# Designing an antibody against a P-II family nitrogen regulator

The target is a P-II family nitrogen regulator from Aeriscardovia sp.: MMMVEAIVRVEKLEEVKKCMAGLGINGFTISSCFGYGEEEGPREEYRGRRYDSDLIERMKVEVVCGSVEEATAISSSLSDALSTGRPGDGMVFSFPLSSYSKIRK

Starting antibody Fv (H: and L: mark its sequentially numbered heavy and light chains; unprefixed residues are the target's): VH: QVQLQQSGAELVRAGSSVKMSCKASGYTSTSYFTNWVKQRPGQGLEWIGYIFGYNDLTSYNEKFKGKTTLTVDRSSSTAYMQLRSLTSEDAAVYFCARKNLRTDVFDLNNIESWGQGTTLTVSS VL: DIQMTQTTSSLSASLGDRVTISCRASQDILNMLNWYQQKPDGTVKLLIYYADNLQSGVPSRFSGSGSGTDYSLTISNLEHEDIATYFCQQDFSLPFTFGGGTKLEIK

Here is the predicted structure of the unmutated complex.
Amino acid sequence: MMMVEAIVRVEKLEEVKKCMAGLGINGFTISSCFGYGEEEGPREEYRGRRYDSDLIERMKVEVVCGSVEEATAISSSLSDALSTGRPGDGMVFSFPLSSYSKIRK
Amino acid sequence: QVQLQQSGAELVRAGSSVKMSCKASGYTSTSYFTNWVKQRPGQGLEWIGYIFGYNDLTSYNEKFKGKTTLTVDRSSSTAYMQLRSLTSEDAAVYFCARKNLRTDVFDLNNIESWGQGTTLTVSS
Amino acid sequence: DIQMTQTTSSLSASLGDRVTISCRASQDILNMLNWYQQKPDGTVKLLIYYADNLQSGVPSRFSGSGSGTDYSLTISNLEHEDIATYFCQQDFSLPFTFGGGTKLEIK
């Protein structure tokens, strides 16, 4: 099993939903998160302020799939749907799961 | 249940090209992978590549880049593989195998079907 | 490329036997291992996916096990219809690769 995880702009929610619908994906999870990274201006303002003002709200999208080609297809489709070519487009990751199980027995 | 029907056996001259087909019936989604596999006696099974039916995303085994082109006709649910510059090394049985995109972790029904194979013979 | 090794190329067994076929990967593949059956007429089908999940329609006498680099297919209560060649295949990374196959024959 593979996890595909994307951390993207919060305003791209409709594009994510459209991408998932086009692929026929019914199962995905969206959560709010905050990203911390380097910014040229805020970096000069001290750790405390950078700590607070450098936090950028992001949307995390998670999709589990069966194998590497499935993860590649989901990742490629998300990148195509969400790319603007500008900083802040985000990241998509894929990684194998060492295990998974249903909580309901 | 998806059934795959591959095109018939081919006898083709060395140096020419051949295009074989893999038609799916019983399912109409475009979110599927068609894999192609080569089998020669003594070499077992060798993965050639796949094409994703939704957007034509392809991946090739490096050994077959330049030799093969994978395409899909979504309207007929048919995948194609073209082999070019045929040699005796290309004589084999070629399989297609179709797998759907699986994203419902609460229902892990694997949908994978194999075609019957297409035998390719290469004449001098 | 991940090399898949089936050291036993041919195996003979009697009806009703329990048979185990081994497969080794050149690196950890995190259970992303499939087993395929090829009948003498050339037809191929998936038996086991993700190391130990039985494909729908496959008899329960087939089972998969293993982890890391070492995997096994077990056939309990061998039947005539189980005469075939068995291949392991990894889907952890591209290119997908198969083991060399293990041909199962009845004594």

All structures and binding outcomes here are computed predictions, not measurements.

## H:phenylalanine 52 to valine, L:asparagine 31 to glutamine, L:phenylalanine 92 to tryptophan

With these replacements, how would the antibody fare against the starting design?

Prediction: Likely far worse. Originally, H:Phe52 in CDR-H2 rests on Leu23 and Ala73, L:Phe92 meets Pro96, and L:Asn31 grazes Ser98. No reliable pose emerges, though valine may be too short to span those helical residues.

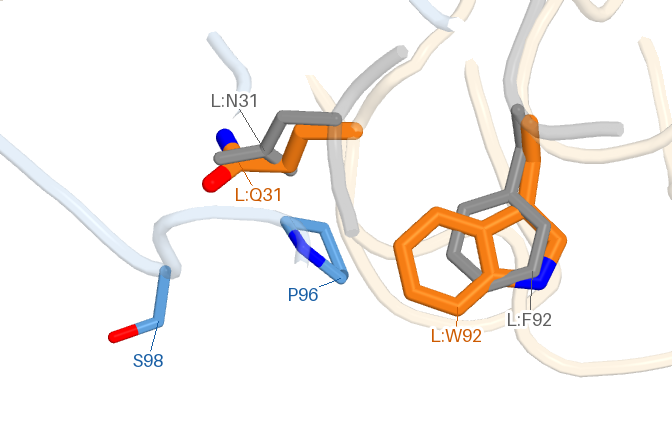
L:phenylalanine 92 to tryptophan and L:asparagine 31 to glutamine, overlaid on the earlier pose near Pro96 and Ser98, with old side chains gray, new ones orange and target residues blue. Each close-up shows one of several predicted models, with close polar atoms joined by dashes; the text goes by what most predictions agree on, which may be fewer bonds.

## H:phenylalanine 33 to proline, H:tyrosine 54 to glutamate, L:phenylalanine 96 to methionine

Is this design affinity-enhancing, affinity-reducing or neutral?

Prediction: Strongly affinity-reducing, with no trustworthy pose. Three rings disappear: H:Phe33 in CDR-H1 covers Glu69, Glu70 and Ala73, H:Tyr54 covers Gly22 and Leu23, and L:Phe96 meets Val68 and Glu69. Losing so much packing could explain it.

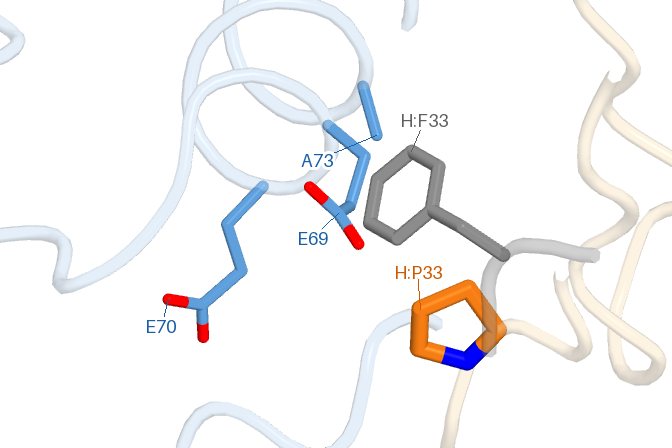
H:phenylalanine 33 to proline, beside Glu69, Glu70 and Ala73.

## H:phenylalanine 33 to methionine, L:tyrosine 50 to leucine

Which binds more tightly, this variant or the working design?

Prediction: The working design, by far. H:Phe33 loses its ring, as does L:Tyr50 in CDR-L2, which contacts Met1 and Tyr100 and hydrogen-bonds to Leu97's backbone. Leucine's side chain cannot make that bond, but without a dependable pose the cause stays open.

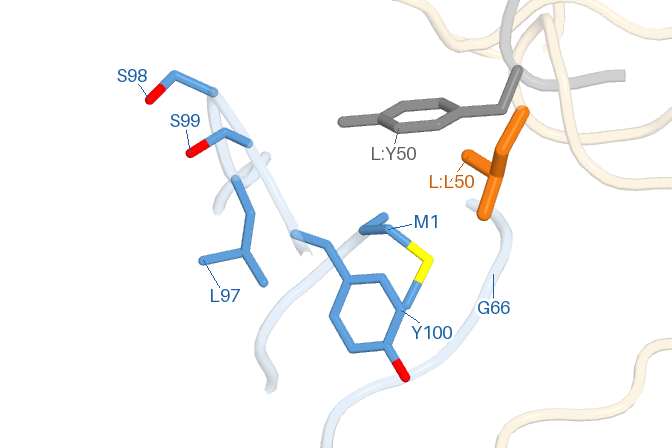
L:tyrosine 50 to leucine, near Met1, Leu97 and Tyr100.

## H:tyrosine 50 to leucine, H:threonine 103 to leucine, H:phenylalanine 106 to leucine

Could you tell me whether these replacements hurt the interaction?

Prediction: No, it probably stays about the same, and they are not kept. H:Leu50 still meets Glu69. In CDR-H3, H:Leu103 trades Ile25 and Val63 for Gly24 and backbone bonds with Asn26, H:Leu106 loosens from Lys102, and H:Arg102 loses its Glu70 salt bridge. Gains and losses may cancel.

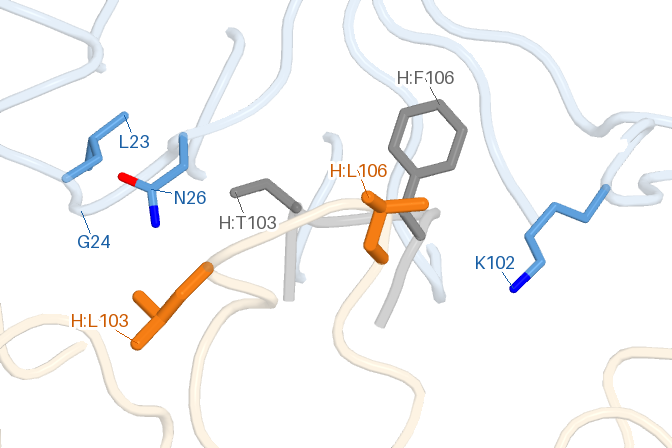
H:threonine 103 and H:phenylalanine 106 to leucine, near Gly24, Asn26 and Lys102, with the old binder overlaid on the new pose.

## H:lysine 99 to histidine, L:phenylalanine 96 to histidine

How would this pair fare against the working design?

Prediction: Likely worse, and the pose is uncertain. H:Lys99 in CDR-H3 hydrogen-bonds to Ser67 and pairs with Glu69 and Glu70, while L:Phe96 lies against Val68 and Glu69. Shorter and mostly neutral, histidine probably serves this acidic patch less well than lysine.

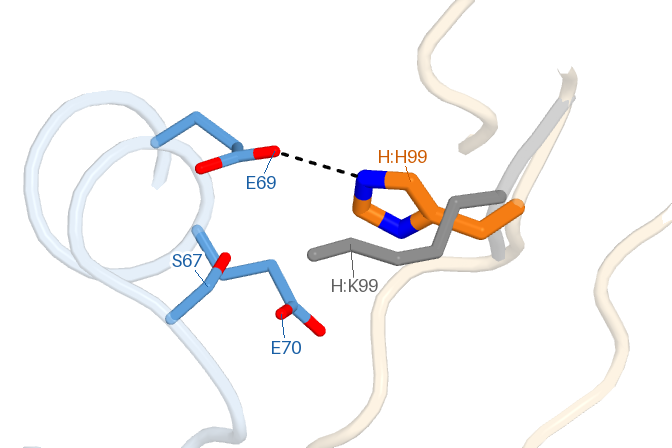
H:lysine 99 to histidine, beside Ser67, Glu69 and Glu70.

## H:arginine 102 to glutamine, H:threonine 103 to valine

Does this pair raise affinity, lower it or leave it alone?

Prediction: It lowers affinity. H:Arg102 bonds to Gly66's backbone and forms a salt bridge with Glu70, whereas uncharged glutamine only brushes Glu70. H:Val103 gains backbone bonds with Asn26 and Gly27, apparently too little compensation.

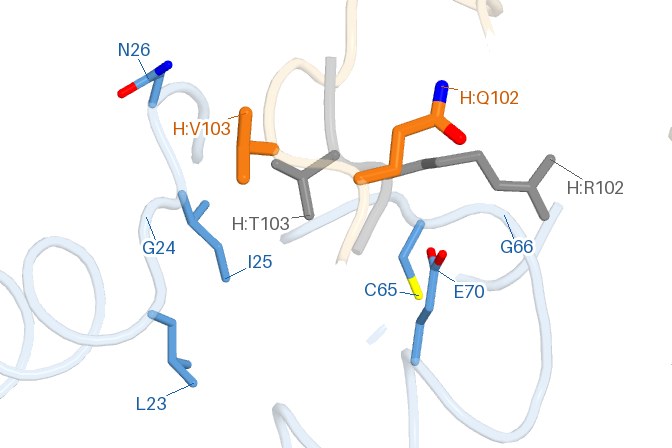
H:arginine 102 to glutamine and H:threonine 103 to valine, near Ile25, Asn26, Gly66 and Glu70.

## H:asparagine 55 to tyrosine, L:asparagine 31 to histidine

Is this variant or the working design the tighter binder?

Prediction: The working design, by a wide margin. The asparagines sit at the rim, H:Asn55 skimming Ser77 and L:Asn31 skimming Ser98. Such faint contacts do not explain the drop, and the variant cannot be placed reliably.

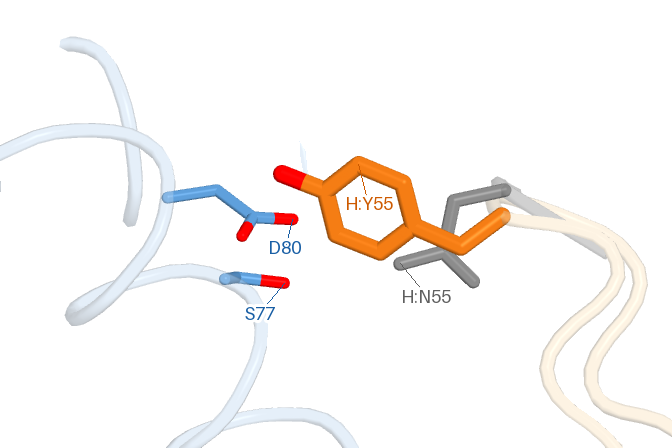
H:asparagine 55 to tyrosine, near Ser77 and Asp80.

## H:tyrosine 54 to proline, L:leucine 94 to phenylalanine

Would you expect these replacements to harm binding?

Prediction: Yes, they likely do. H:Tyr54 lies over Gly22 and Leu23, and L:Leu94 in CDR-L3 against Val68. Proline could distort CDR-H2, or phenylalanine crowd Val68; no firm pose is available to tell.

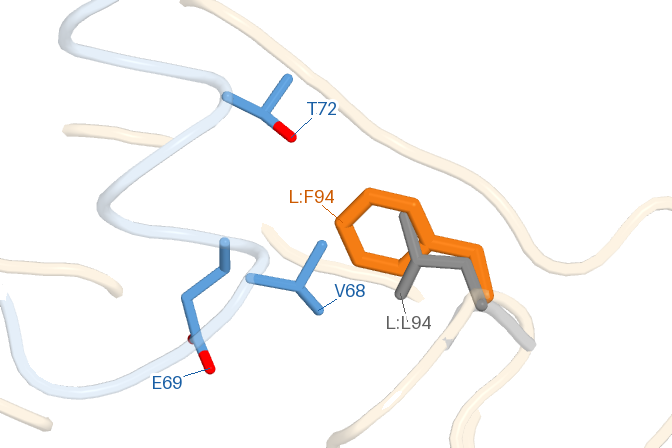
L:leucine 94 to phenylalanine, near Val68, Glu69 and Thr72.

## L:leucine 30 to tyrosine, L:phenylalanine 96 to leucine

Carrying these replacements, how would the antibody compare with the working design?

Prediction: Likely better, and this becomes the working design. L:Tyr30 in CDR-L1 keeps the Pro96 contact, while the smaller L:Leu96 releases Val68 but retains Glu69. Hydrogen bonds appear from H:Asn35 to Glu69, and between backbones from H:Thr103 to Asn26 and L:Asp91 to Val68. They may outweigh H:Lys99's lost links to Ser67 and Glu70.

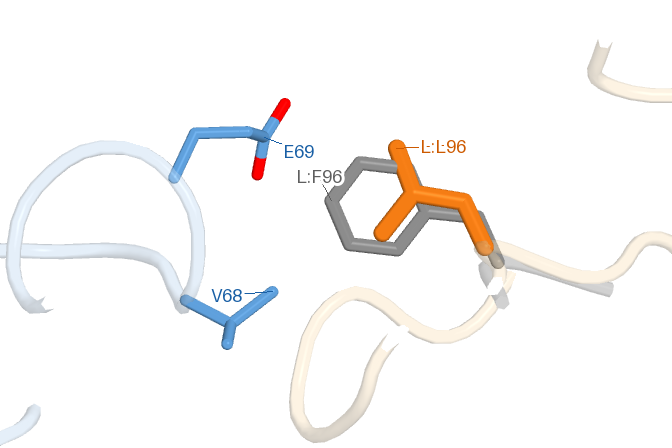
L:phenylalanine 96 to leucine, beside Val68 and Glu69.

## H:tyrosine 54 to histidine, L:tyrosine 50 to alanine, L:phenylalanine 92 to tyrosine

Would you class this design as affinity-enhancing, affinity-reducing or neutral?

Prediction: Affinity-enhancing, so all three carry forward. H:His54 preserves a ring against Gly22 and Leu23, and L:Tyr92 adds Met2 to its Pro96 contact. L:Ala50 gives up hydrogen bonds to the Met1 and Leu97 backbones, suggesting these are dispensable.

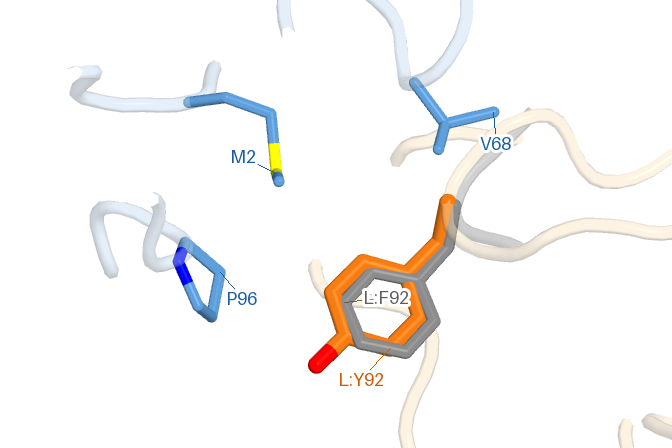
L:phenylalanine 92 to tyrosine, near Met2 and Pro96.

## H:leucine 108 to aspartate, H:isoleucine 111 to threonine, L:tyrosine 92 to leucine

Between this variant and the working design, which holds the target more tightly?

Prediction: The variant, which becomes the working design. In CDR-H3, H:Asp108 drops the Met1 contact, and position H:111 has no lasting contact before or after. L:Leu92 keeps Pro96 but leaves Met2. H:Lys99 regains its Ser67 bond; otherwise the contacts explain little.

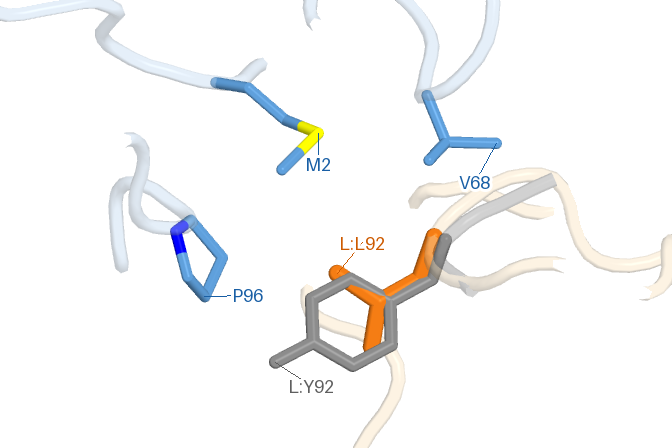
L:tyrosine 92 to leucine, near Met2 and Pro96.

## H:asparagine 35 to glutamine, H:valine 105 to isoleucine, H:phenylalanine 106 to tyrosine

Could you say whether these replacements weaken the interaction?

Prediction: Yes, likely severely. H:Gln35 hydrogen-bonds to Glu69, which asparagine now only grazes. But H:Ile105 and H:Tyr106 leave Val64 for Tyr100, the former also losing Cys65, and H:Thr103's backbone bond with Asn26 breaks. Extra bulk may unseat CDR-H3 from the target's strand.

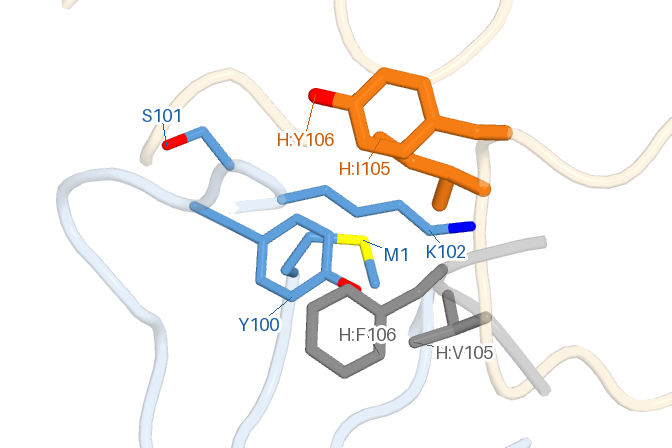
H:valine 105 to isoleucine and H:phenylalanine 106 to tyrosine, near Met1, Tyr100 and Lys102, with the old binder overlaid on the new pose.

## H:serine 31 to proline, H:phenylalanine 33 to proline, L:serine 93 to leucine

How would the antibody fare with these, relative to the working design?

Prediction: Likely far worse. H:Pro31 touches Leu23 but loses serine's hydrogen bond to its backbone. H:Pro33 scarcely reaches the helix that phenylalanine covers, and H:Arg102's Glu70 salt bridge goes. Position L:93 only grazes Val68 either way, so the CDR-H1 prolines are the likelier cause.

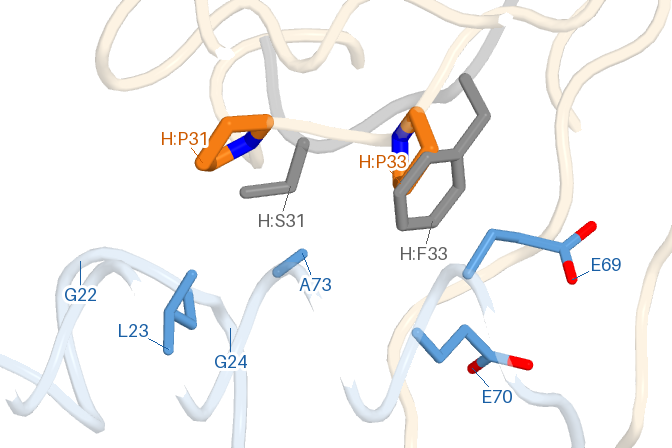
H:serine 31 and H:phenylalanine 33 to proline, near Leu23, Glu69, Glu70 and Ala73.

## H:phenylalanine 33 to valine, H:tyrosine 50 to asparagine, L:leucine 94 to isoleucine

Do these replacements enhance affinity, reduce it or neither?

Prediction: They reduce it. H:Val33 keeps Glu69 but misses Glu70 and Ala73. H:Asn50 swaps packing on Glu69 for a hydrogen bond, and L:Ile94 stays on Val68. H:Phe52 leaves Leu23 for Glu69 and Thr72, perhaps filling space the lost rings vacate.

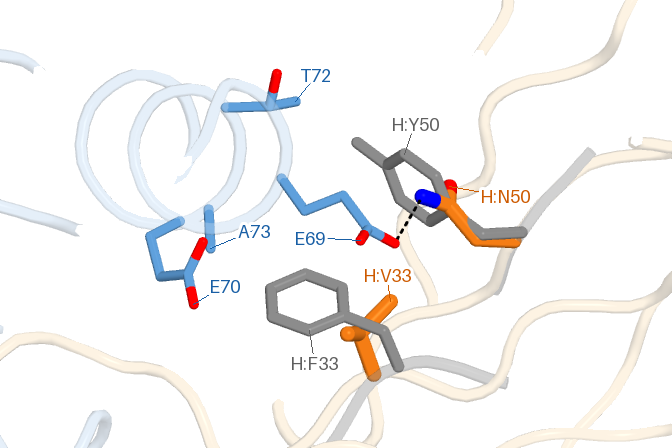
H:phenylalanine 33 to valine and H:tyrosine 50 to asparagine, near Glu69, Glu70 and Ala73.

## H:asparagine 35 to histidine, H:leucine 57 to histidine, L:leucine 94 to arginine

Which binds better, this variant or the working design?

Prediction: The working design. H:His35 bonds to Glu69, but H:His57 in CDR-H2 loses most of leucine's hold on Thr72, Ala73 and Ser76, and L:Arg94 merely skims Val68 and Thr72. These surfaces seem to prefer nonpolar partners.

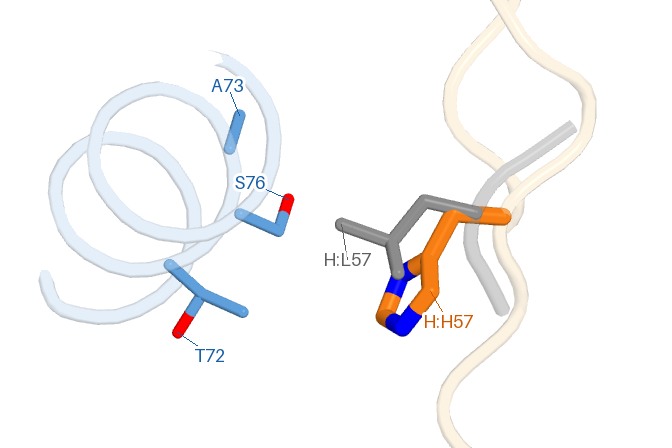
H:leucine 57 to histidine, near Thr72, Ala73 and Ser76.

## H:tyrosine 50 to phenylalanine, H:phenylalanine 52 to lysine, H:phenylalanine 106 to proline

May I ask whether these replacements hurt binding?

Prediction: Yes, probably badly. H:Phe50 adds Thr72 to its Glu69 contact, H:Lys52 bonds to Leu23's backbone but abandons Ala73, and H:Pro106 loses Val64 and most of Lys102. The pose shifts and H:Leu57 slips off Thr72 and Ser76, suggesting the lost rings help position the antibody.

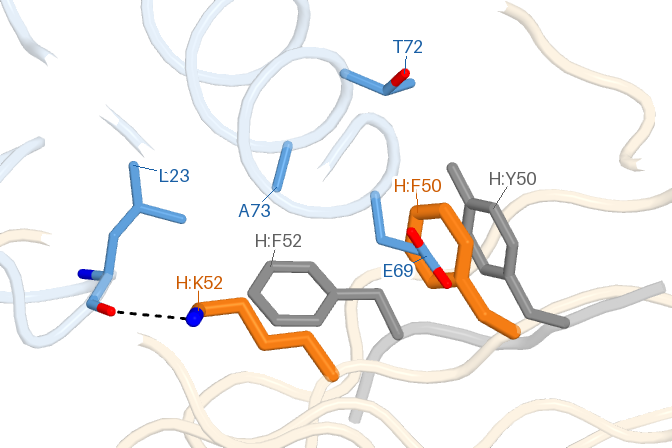
H:phenylalanine 52 to lysine and H:tyrosine 50 to phenylalanine, near Leu23, Glu69, Thr72 and Ala73.

## H:valine 105 to proline, L:leucine 96 to glutamate

How would this pair compare with the working design?

Prediction: Likely far worse. H:Pro105 trades Val64 and Cys65 for Tyr100, and H:Thr103 loses its Asn26 backbone bond. L:Glu96 puts a negative charge against Glu69 where leucine is neutral. Loop distortion and repulsion may both contribute.

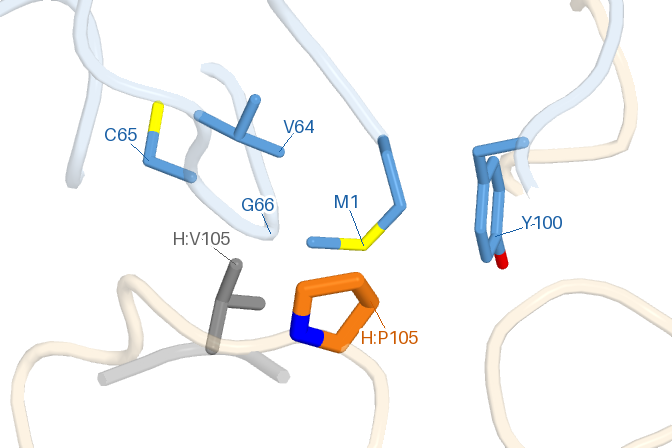
H:valine 105 to proline, near Met1, Val64, Cys65 and Tyr100.

## The resulting design

The best design carries H:His54, H:Asp108, H:Thr111, L:Tyr30, L:Ala50, L:Leu92 and L:Leu96, and is predicted to bind far better than the start, with a confidently modelled interface.

Its sequence: VH: QVQLQQSGAELVRAGSSVKMSCKASGYTSTSYFTNWVKQRPGQGLEWIGYIFGHNDLTSYNEKFKGKTTLTVDRSSSTAYMQLRSLTSEDAAVYFCARKNLRTDVFDDNNTESWGQGTTLTVSS VL: DIQMTQTTSSLSASLGDRVTISCRASQDIYNMLNWYQQKPDGTVKLLIYAADNLQSGVPSRFSGSGSGTDYSLTISNLEHEDIATYFCQQDLSLPLTFGGGTKLEIK

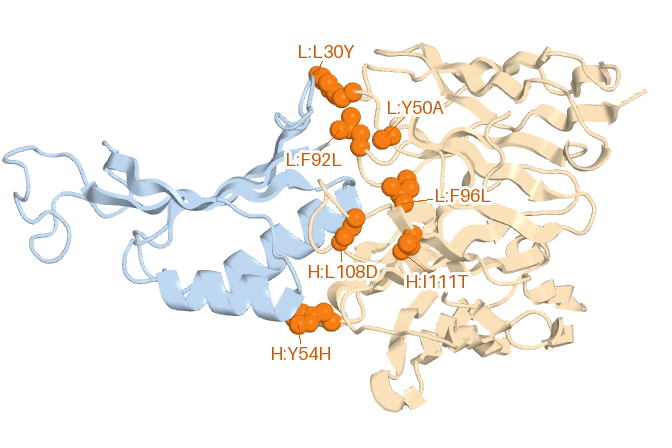
The final complex, target pale blue and antibody pale orange, with side chains that differ from the start as orange spheres.

## What does this target want from a binder?

Replacements always come in groups here, so each preference is an inference. The predictions favor positive charges at H:Lys99 and H:Arg102 facing Glu69 and Glu70, with rings at H:33, H:52 and H:54 and leucine at H:57 covering the helical surface around Leu23 and Ala73. They favor compact H:Val105 and aromatic H:Phe106 against Val64, with H:Thr103's backbone paired to Asn26 and Gly27. On the light chain, they favor L:Tyr30 and L:Leu92 on Pro96, and leucines at L:94 and L:96 against Val68 and Glu69; L:50 can be small.

They disfavor prolines in the contact loops, extra bulk at H:105 and H:106, another acid beside Glu69, and trading broad nonpolar packing for an isolated hydrogen bond.